Mutating an antibody Fv against RNA polymerase subunit epsilon

Target, DNA-directed RNA polymerase subunit epsilon from Bacillaceae: MVFKVYYQEDPKNVPVREHTQVIYVEGESEREVRDKIKDFPYNIEYVEAVTGAYYEYEKKNKEDFNVLELG

Starting Fv, with the heavy chain (HC) and light chain (LC) each numbered sequentially: VH: EVQLVESGGGLVQPGGSLRLSCAASGFTFSSFRMNWVRQAPGKGLEWVANINYDGSRIYYVDSVRGRFTISRDNAKNSLYLQMNSLRAEDTAVYYCARVVTRGGIPSGGAFGYWGQGTLVTVSS VL: DIQMTQSPSTLSASVGDRVTITCRASQSIIDFLAWYQQKPRKAPKLLIYKASSLQSGVPSRFSGSGSGTEFTLTISSLQPDDFATYYCQQTLLNPLTFGGGTKVEIK

Every structure here, and every rise, fall or lack of change in affinity, was computed rather than measured.

1. LC S28Y/F32Y changed CDR-L1, where Ser28 grazed target Leu68 and Phe32 packed against target Ile23 and Tyr42. Predicted affinity fell, and the starting design remained the reference. The mutant could not be placed reliably. A hydroxyl on LC residue 32 may suit that hydrophobic patch poorly, though the added bulk at 28 could also be responsible.

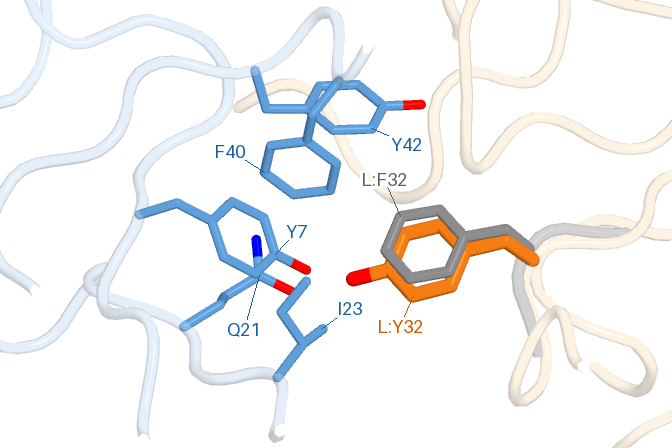
LC F32Y on the reference pose near target Ile23 and Tyr42, with the old side chain gray, the new one orange and target residues blue. Only one of the repeated predictions is pictured each time, with dashes for its possible hydrogen bonds; only those that persist from model to model count as bonds in the text.

2. HC G108T came with LC Q27Y. Gly108, in CDR-H3, hydrogen-bonded through its backbone to target Glu9 and Tyr42, while Gln27 only brushed target Leu70. The pair lowered predicted affinity and left the pose uncertain. Glycine lets a backbone approach closely, so a branched side chain may have obstructed those bonds.

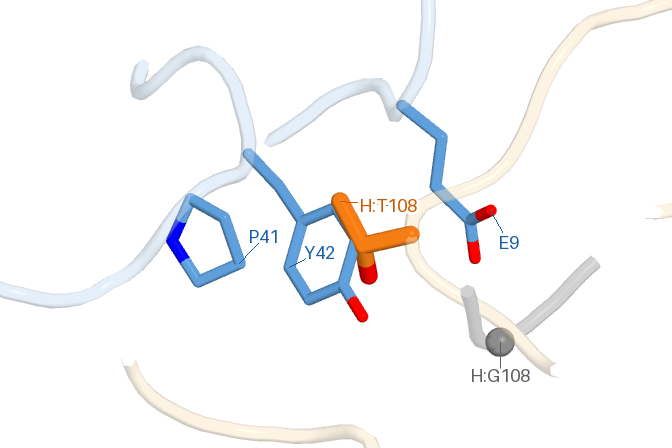
HC G108T on the reference pose, with target Glu9, Pro41 and Tyr42.

3. HC Y53D/G108L replaced the same glycine, along with a CDR-H2 tyrosine that had no steady target contact. Predicted affinity dropped, with no dependable pose. Both mutants at HC 108 had now lost ground, which suggested little room for a side chain, although neither tested it alone.

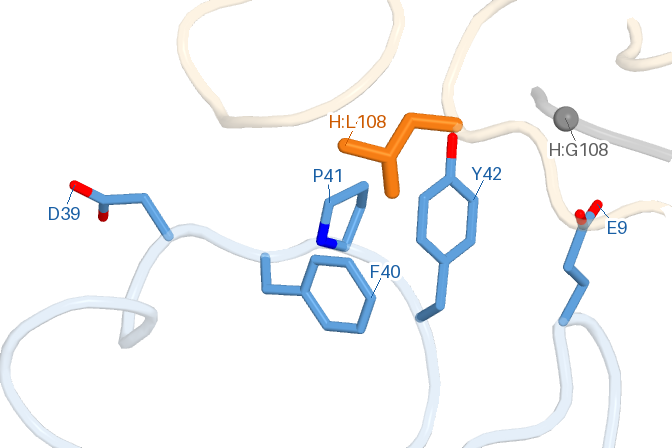
HC G108L on the reference pose, with target Glu9, Phe40, Pro41 and Tyr42.

4. In HC Y59F/LC L92Y, the CDR-H2 tyrosine had hydrogen-bonded to the backbone of target Lys38, and the CDR-L3 leucine had rested on target Phe40 and Leu68. Predicted affinity went down, and no convincing complex emerged. Phenylalanine lacks the hydroxyl for that bond, and tyrosine may have been too large for the leucine's space.

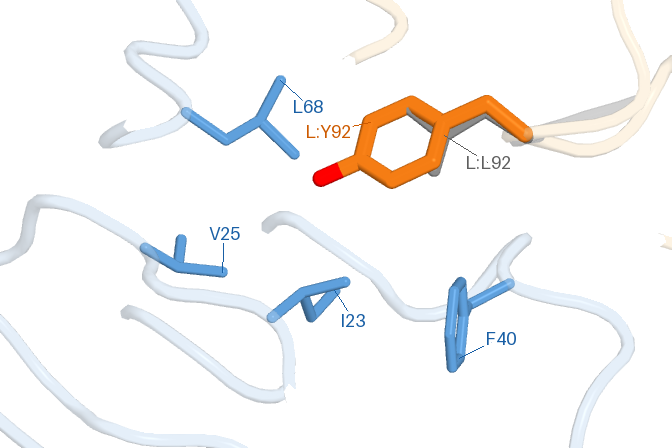
LC L92Y on the reference pose, near target Phe40 and Leu68.

5. HC I105R/LC N94Y altered both CDR3 loops. Ile105 had packed on target His19, and Asn94 had made a backbone-to-backbone hydrogen bond with target Asp39. Predicted affinity rose, making this the reference. LC Tyr94 kept that bond and added packing on target Asp39 and Pro41, whereas HC Arg105 only grazed target Glu9. HC Pro106 moved from target Glu9 and Asp10 to Gln21, HC Ser107 gained a hydrogen bond to Glu9, and HC Arg33 stopped packing on Pro41. Aromatic rings sit well against proline, making the tyrosine a plausible contributor, but the CDR-H3 changes may have mattered too.

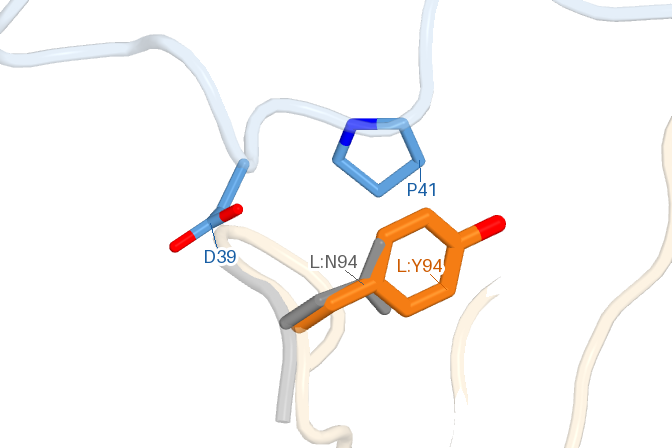
LC N94Y with target Asp39 and Pro41.

6. HC R33G/LC F32M changed both CDR1 loops. In the reference, Arg33 lightly touched target Asp10, Pro41 and Tyr42, and Phe32 packed on target Ile23, Phe40 and Tyr42. The result was a fall in predicted affinity. HC Gly33 made no steady contact, and LC Met32 held only Tyr42. HC Arg105 gained a salt bridge to target Asp10 and HC Pro106 returned to Glu9 and Asp10, but the contacts of HC Tyr59 with Asp39, Pro106 with Gln21 and the Ser107 side chain with Glu9 disappeared. The new charge pair apparently could not offset the losses.

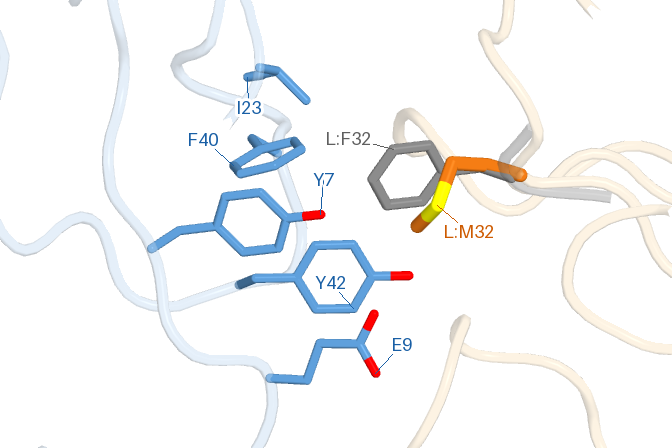
LC F32M with target Ile23, Phe40 and Tyr42.

7. HC R57F/V99K replaced a CDR-H2 arginine hydrogen-bonded to the backbone of target Phe40 and a CDR-H3 valine that skimmed target Asp10. Predicted affinity fell sharply, and the binding mode was unresolved. A lysine near aspartate looks attractive, but a charge at the base of CDR-H3 may have disturbed the loop. The phenylalanine's share of the loss was unknown.

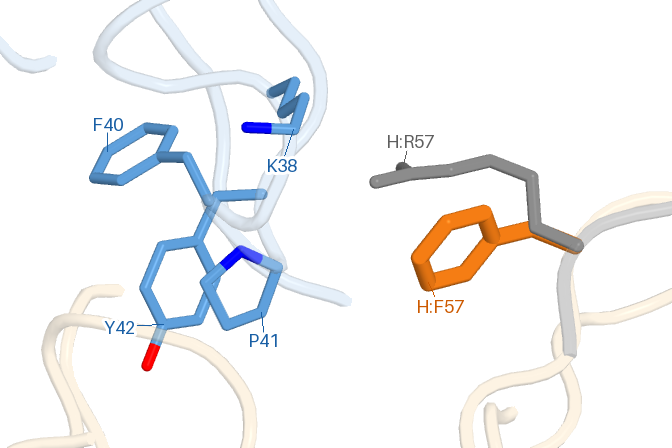
HC R57F on the reference pose, near target Lys38, Phe40 and Pro41.

8. HC R102S/S107H lay within CDR-H3. Arg102 had no steady target contact, while Ser107 hydrogen-bonded to target Glu9 through both backbone and side chain. Predicted affinity increased, and the mutant became the reference. HC His107 kept the backbone bond, packed on target Glu9 and hydrogen-bonded to Asp10. HC Ser102 stayed out of contact, and HC Tyr53 lost packing it had picked up on target Lys12. Histidine offers both a flat surface and a hydrogen-bond donor, which probably suited this acidic loop, though an indirect effect of Ser102 remained possible.

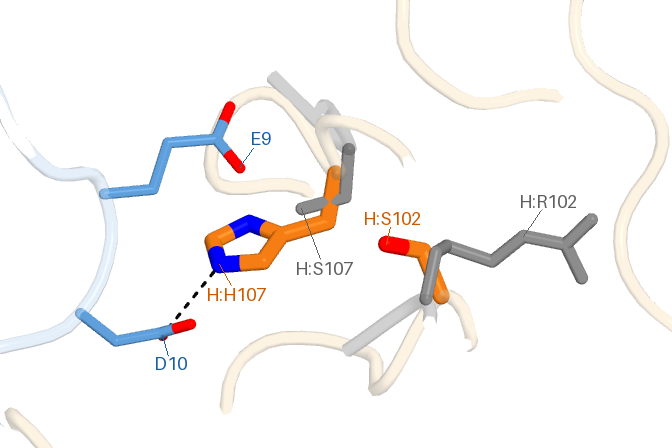
HC S107H and R102S with target Glu9 and Asp10.

9. LC F32W/Y94M changed the ring lying on target Ile23, Phe40 and Tyr42 and the ring lying on target Asp39 and Pro41. A large drop in predicted affinity followed, with no trustworthy pose. Tryptophan may have overfilled the first site, while methionine offered no flat face at the second. Tyrosine, methionine and tryptophan at LC 32 had all now appeared in losing pairs, hinting at a close fit for phenylalanine.

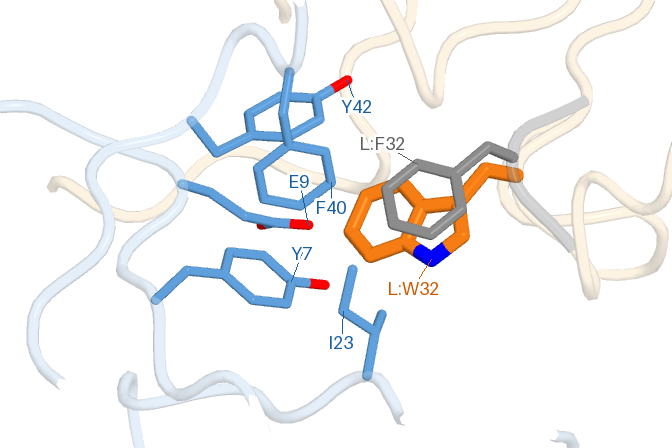
LC F32W on the reference pose, with target Tyr7, Ile23, Phe40 and Tyr42.

10. HC G104S/LC Y94R replaced a CDR-H3 glycine that just reached target His19, plus the tyrosine on target Asp39 and Pro41. Predicted affinity fell steeply, and the mutant had no well-defined placement. Any attraction between arginine and Asp39 seemed insufficient to replace ring packing, though serine might also have restricted the HC loop.

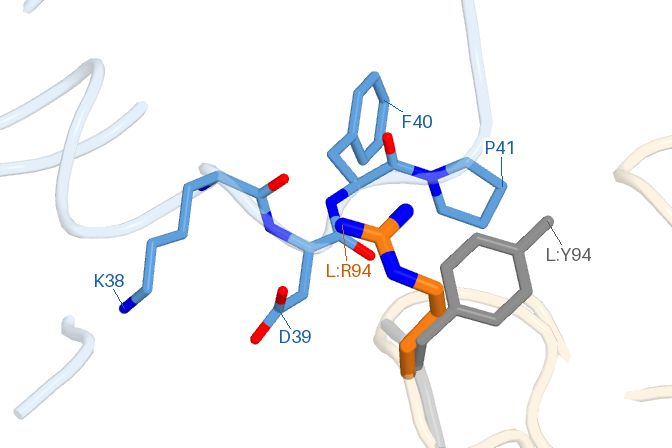
LC Y94R on the reference pose, near target Lys38, Asp39 and Pro41.

11. HC R33K/LC Y94H made two fairly conservative swaps. Arg33 by then hydrogen-bonded to the backbone of target Glu9 and packed on Tyr42, while Tyr94 still covered target Asp39 and Pro41. Predicted affinity came out far lower, without a reliable pose. Lysine keeps the charge but lacks arginine's flat, branched donor group, and histidine is smaller and more polar than tyrosine. Either difference could have mattered.

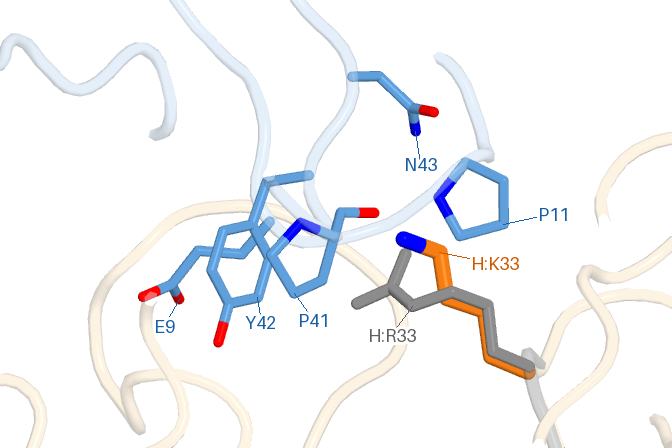
HC R33K on the reference pose, with target Glu9, Pro41, Tyr42 and Asn43.

12. LC I30S/L92I involved neighbors on one hydrophobic patch, Ile30 touching target Ile23 and Leu68, and Leu92 touching target Phe40 and Leu68. Predicted affinity declined markedly, and the pose was too uncertain to read. Serine removed nonpolar surface and isoleucine moved a branch toward the backbone, so coverage of the patch probably suffered.

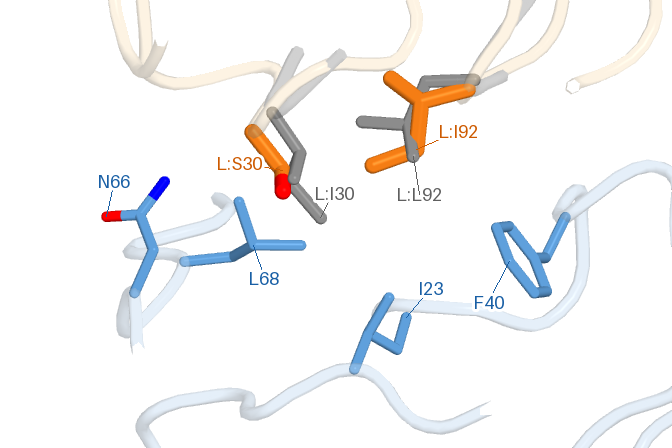
LC L92I and I30S with target Ile23, Phe40, Asn66 and Leu68.

13. In HC S31Q/LC L93T, the CDR-H1 serine had made glancing contact with target Pro11, and the CDR-L3 leucine had packed on target Asp39 and Phe40. The fall in predicted affinity was large. No firm pose was available to explain it, but the shorter, more polar threonine may have left target Phe40 less well covered.

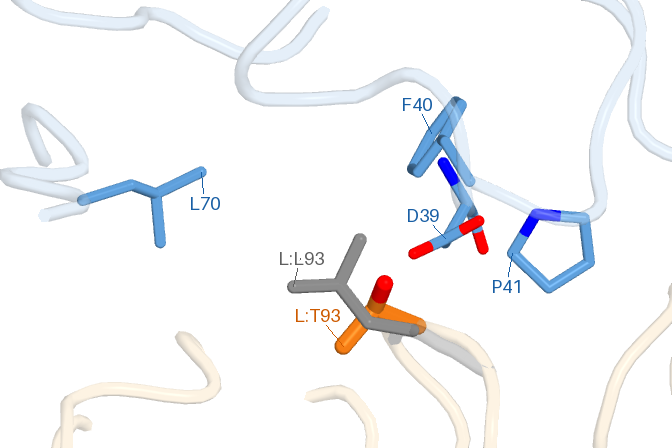
LC L93T on the reference pose, near target Asp39, Phe40 and Pro41.

14. HC Y59T/G109V replaced a tyrosine that bonded to the backbone of target Lys38 and packed on Asp39, and a CDR-H3 glycine that grazed target Tyr42. Predicted affinity dropped a long way, leaving the pose in doubt. Threonine probably lacked the tyrosine's reach, and valine may have crowded the loop beside HC Gly108.

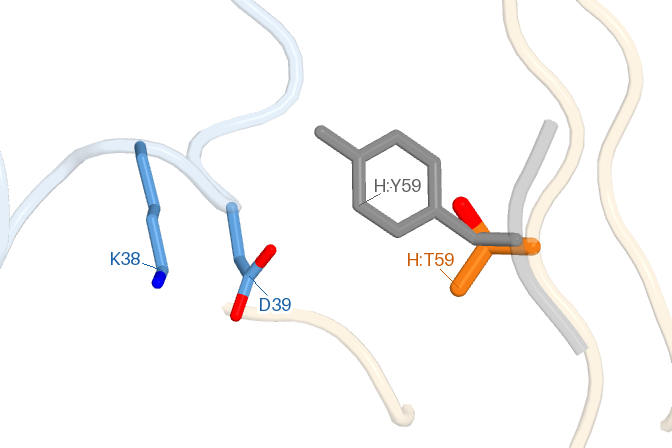
HC Y59T with target Lys38 and Asp39.

15. HC Y53A/H107R changed a tyrosine then resting on target Pro11 and the histidine engaging target Glu9 and Asp10. Predicted affinity fell heavily, and no credible complex was obtained. Alanine gave up the ring's packing, and arginine, despite its complementary charge, may have been too long for a site that accepted serine and histidine.

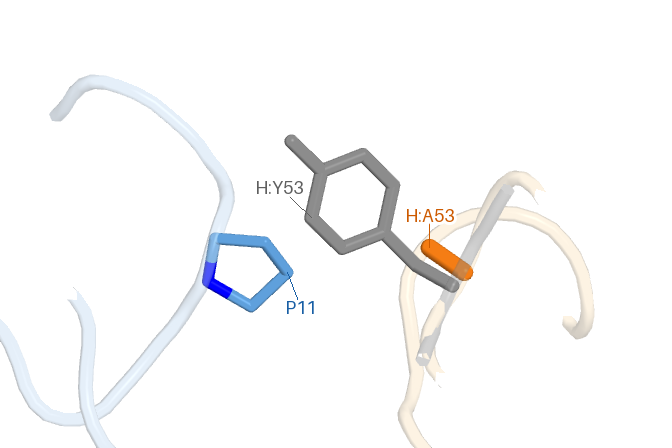
HC Y53A on the reference pose, beside target Pro11.

16. HC R57P/V100P put prolines into CDR-H2 and CDR-H3, where neither old residue had a steady target contact by this stage. Predicted affinity went up, giving a new reference. Neither proline made steady contact either. LC Phe32 gained packing on target Tyr7, while HC Tyr59 lost its Lys38 bond and Asp39 packing. The contacts did not clearly explain the rise, though proline may have stiffened a loop in a useful shape. Losing HC Arg57 was evidently tolerable here, so its removal alone may not explain mutant 7.

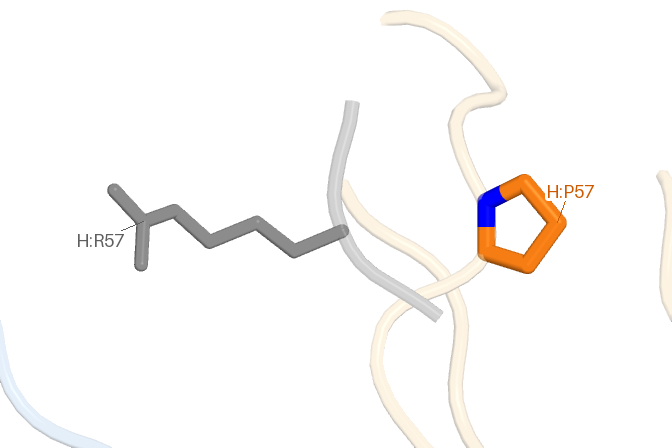
HC R57P, with the earlier binder laid onto the new pose and no target residue close enough to draw.

17. HC Y59N/LC Y94K replaced two tyrosines, the first now only brushing target Asp39, the second bonding to its backbone and packing on Asp39 and Pro41. Predicted affinity fell substantially. The pose shifted, leaving HC Asn59 without steady contact and LC Lys94 grazing target Asn66. HC Arg33 lost its bond to the Pro41 backbone, and LC Phe32 left Tyr7. Every replacement of LC Tyr94 had come in a much poorer mutant, suggesting that it helped anchor the pose, although none was tested alone.

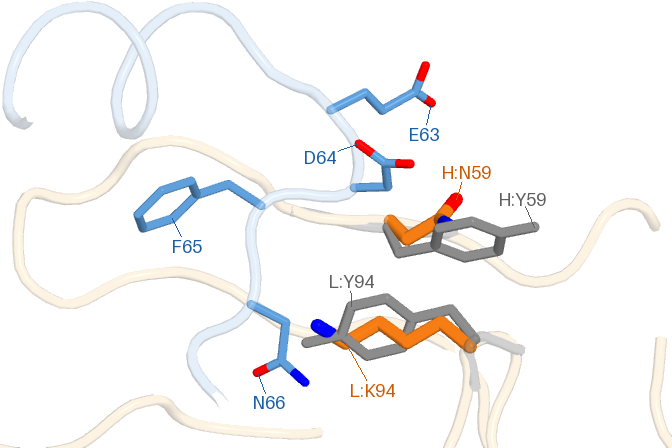
LC Y94K and HC Y59N, with the earlier binder laid onto the new pose, and target Glu63, Asp64, Phe65 and Asn66.

Mutant 16 was the best overall, carrying HC R57P/V100P/R102S/I105R/S107H and LC N94Y. Its predicted affinity was far above that of the starting design, and its modelled interface was moderately confident.

Final sequence: VH: EVQLVESGGGLVQPGGSLRLSCAASGFTFSSFRMNWVRQAPGKGLEWVANINYDGSPIYYVDSVRGRFTISRDNAKNSLYLQMNSLRAEDTAVYYCARVPTSGGRPHGGAFGYWGQGTLVTVSS VL: DIQMTQSPSTLSASVGDRVTITCRASQSIIDFLAWYQQKPRKAPKLLIYKASSLQSGVPSRFSGSGSGTEFTLTISSLQPDDFATYYCQQTLLYPLTFGGGTKVEIK

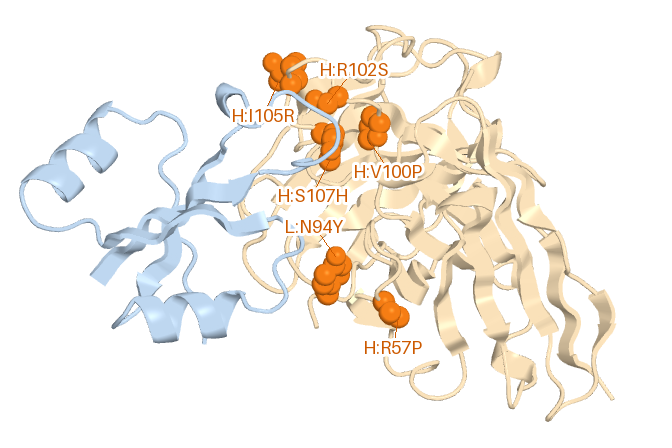
The final complex, with the target pale blue, the binder pale orange and side chains that differ from the start as orange spheres.

For this target, the predictions favored nonpolar LC side chains of closely matched shape: Ile30, Phe32, Leu92 and Leu93, covering target Tyr7, Ile23, Phe40, Tyr42 and Leu68. They also favored tyrosine at LC 94 against target Asp39 and Pro41, with backbone hydrogen bonds from LC 94 to Asp39 and from LC Thr91 to Tyr42.

On the HC, they favored a compact donor ring, His107, at target Glu9 and Asp10, followed by Gly108, whose backbone bonded to Glu9 and Tyr42. Arg33 supplied hydrogen bonds to the target's Pro41 backbone and Asn43, while HC Phe32, Tyr53 and Pro106 packed on target Asn13, Lys12 and Gln21, respectively. Prolines suited HC 57 and 100, away from direct contact.

The predictions argued against adding side chains to the CDR-H3 glycines tested, reshaping the LC hydrophobic residues, or trading a well-packed ring for a positive charge just because an acidic target residue lay nearby. Since all mutations came in pairs, each single-position preference remained an inference.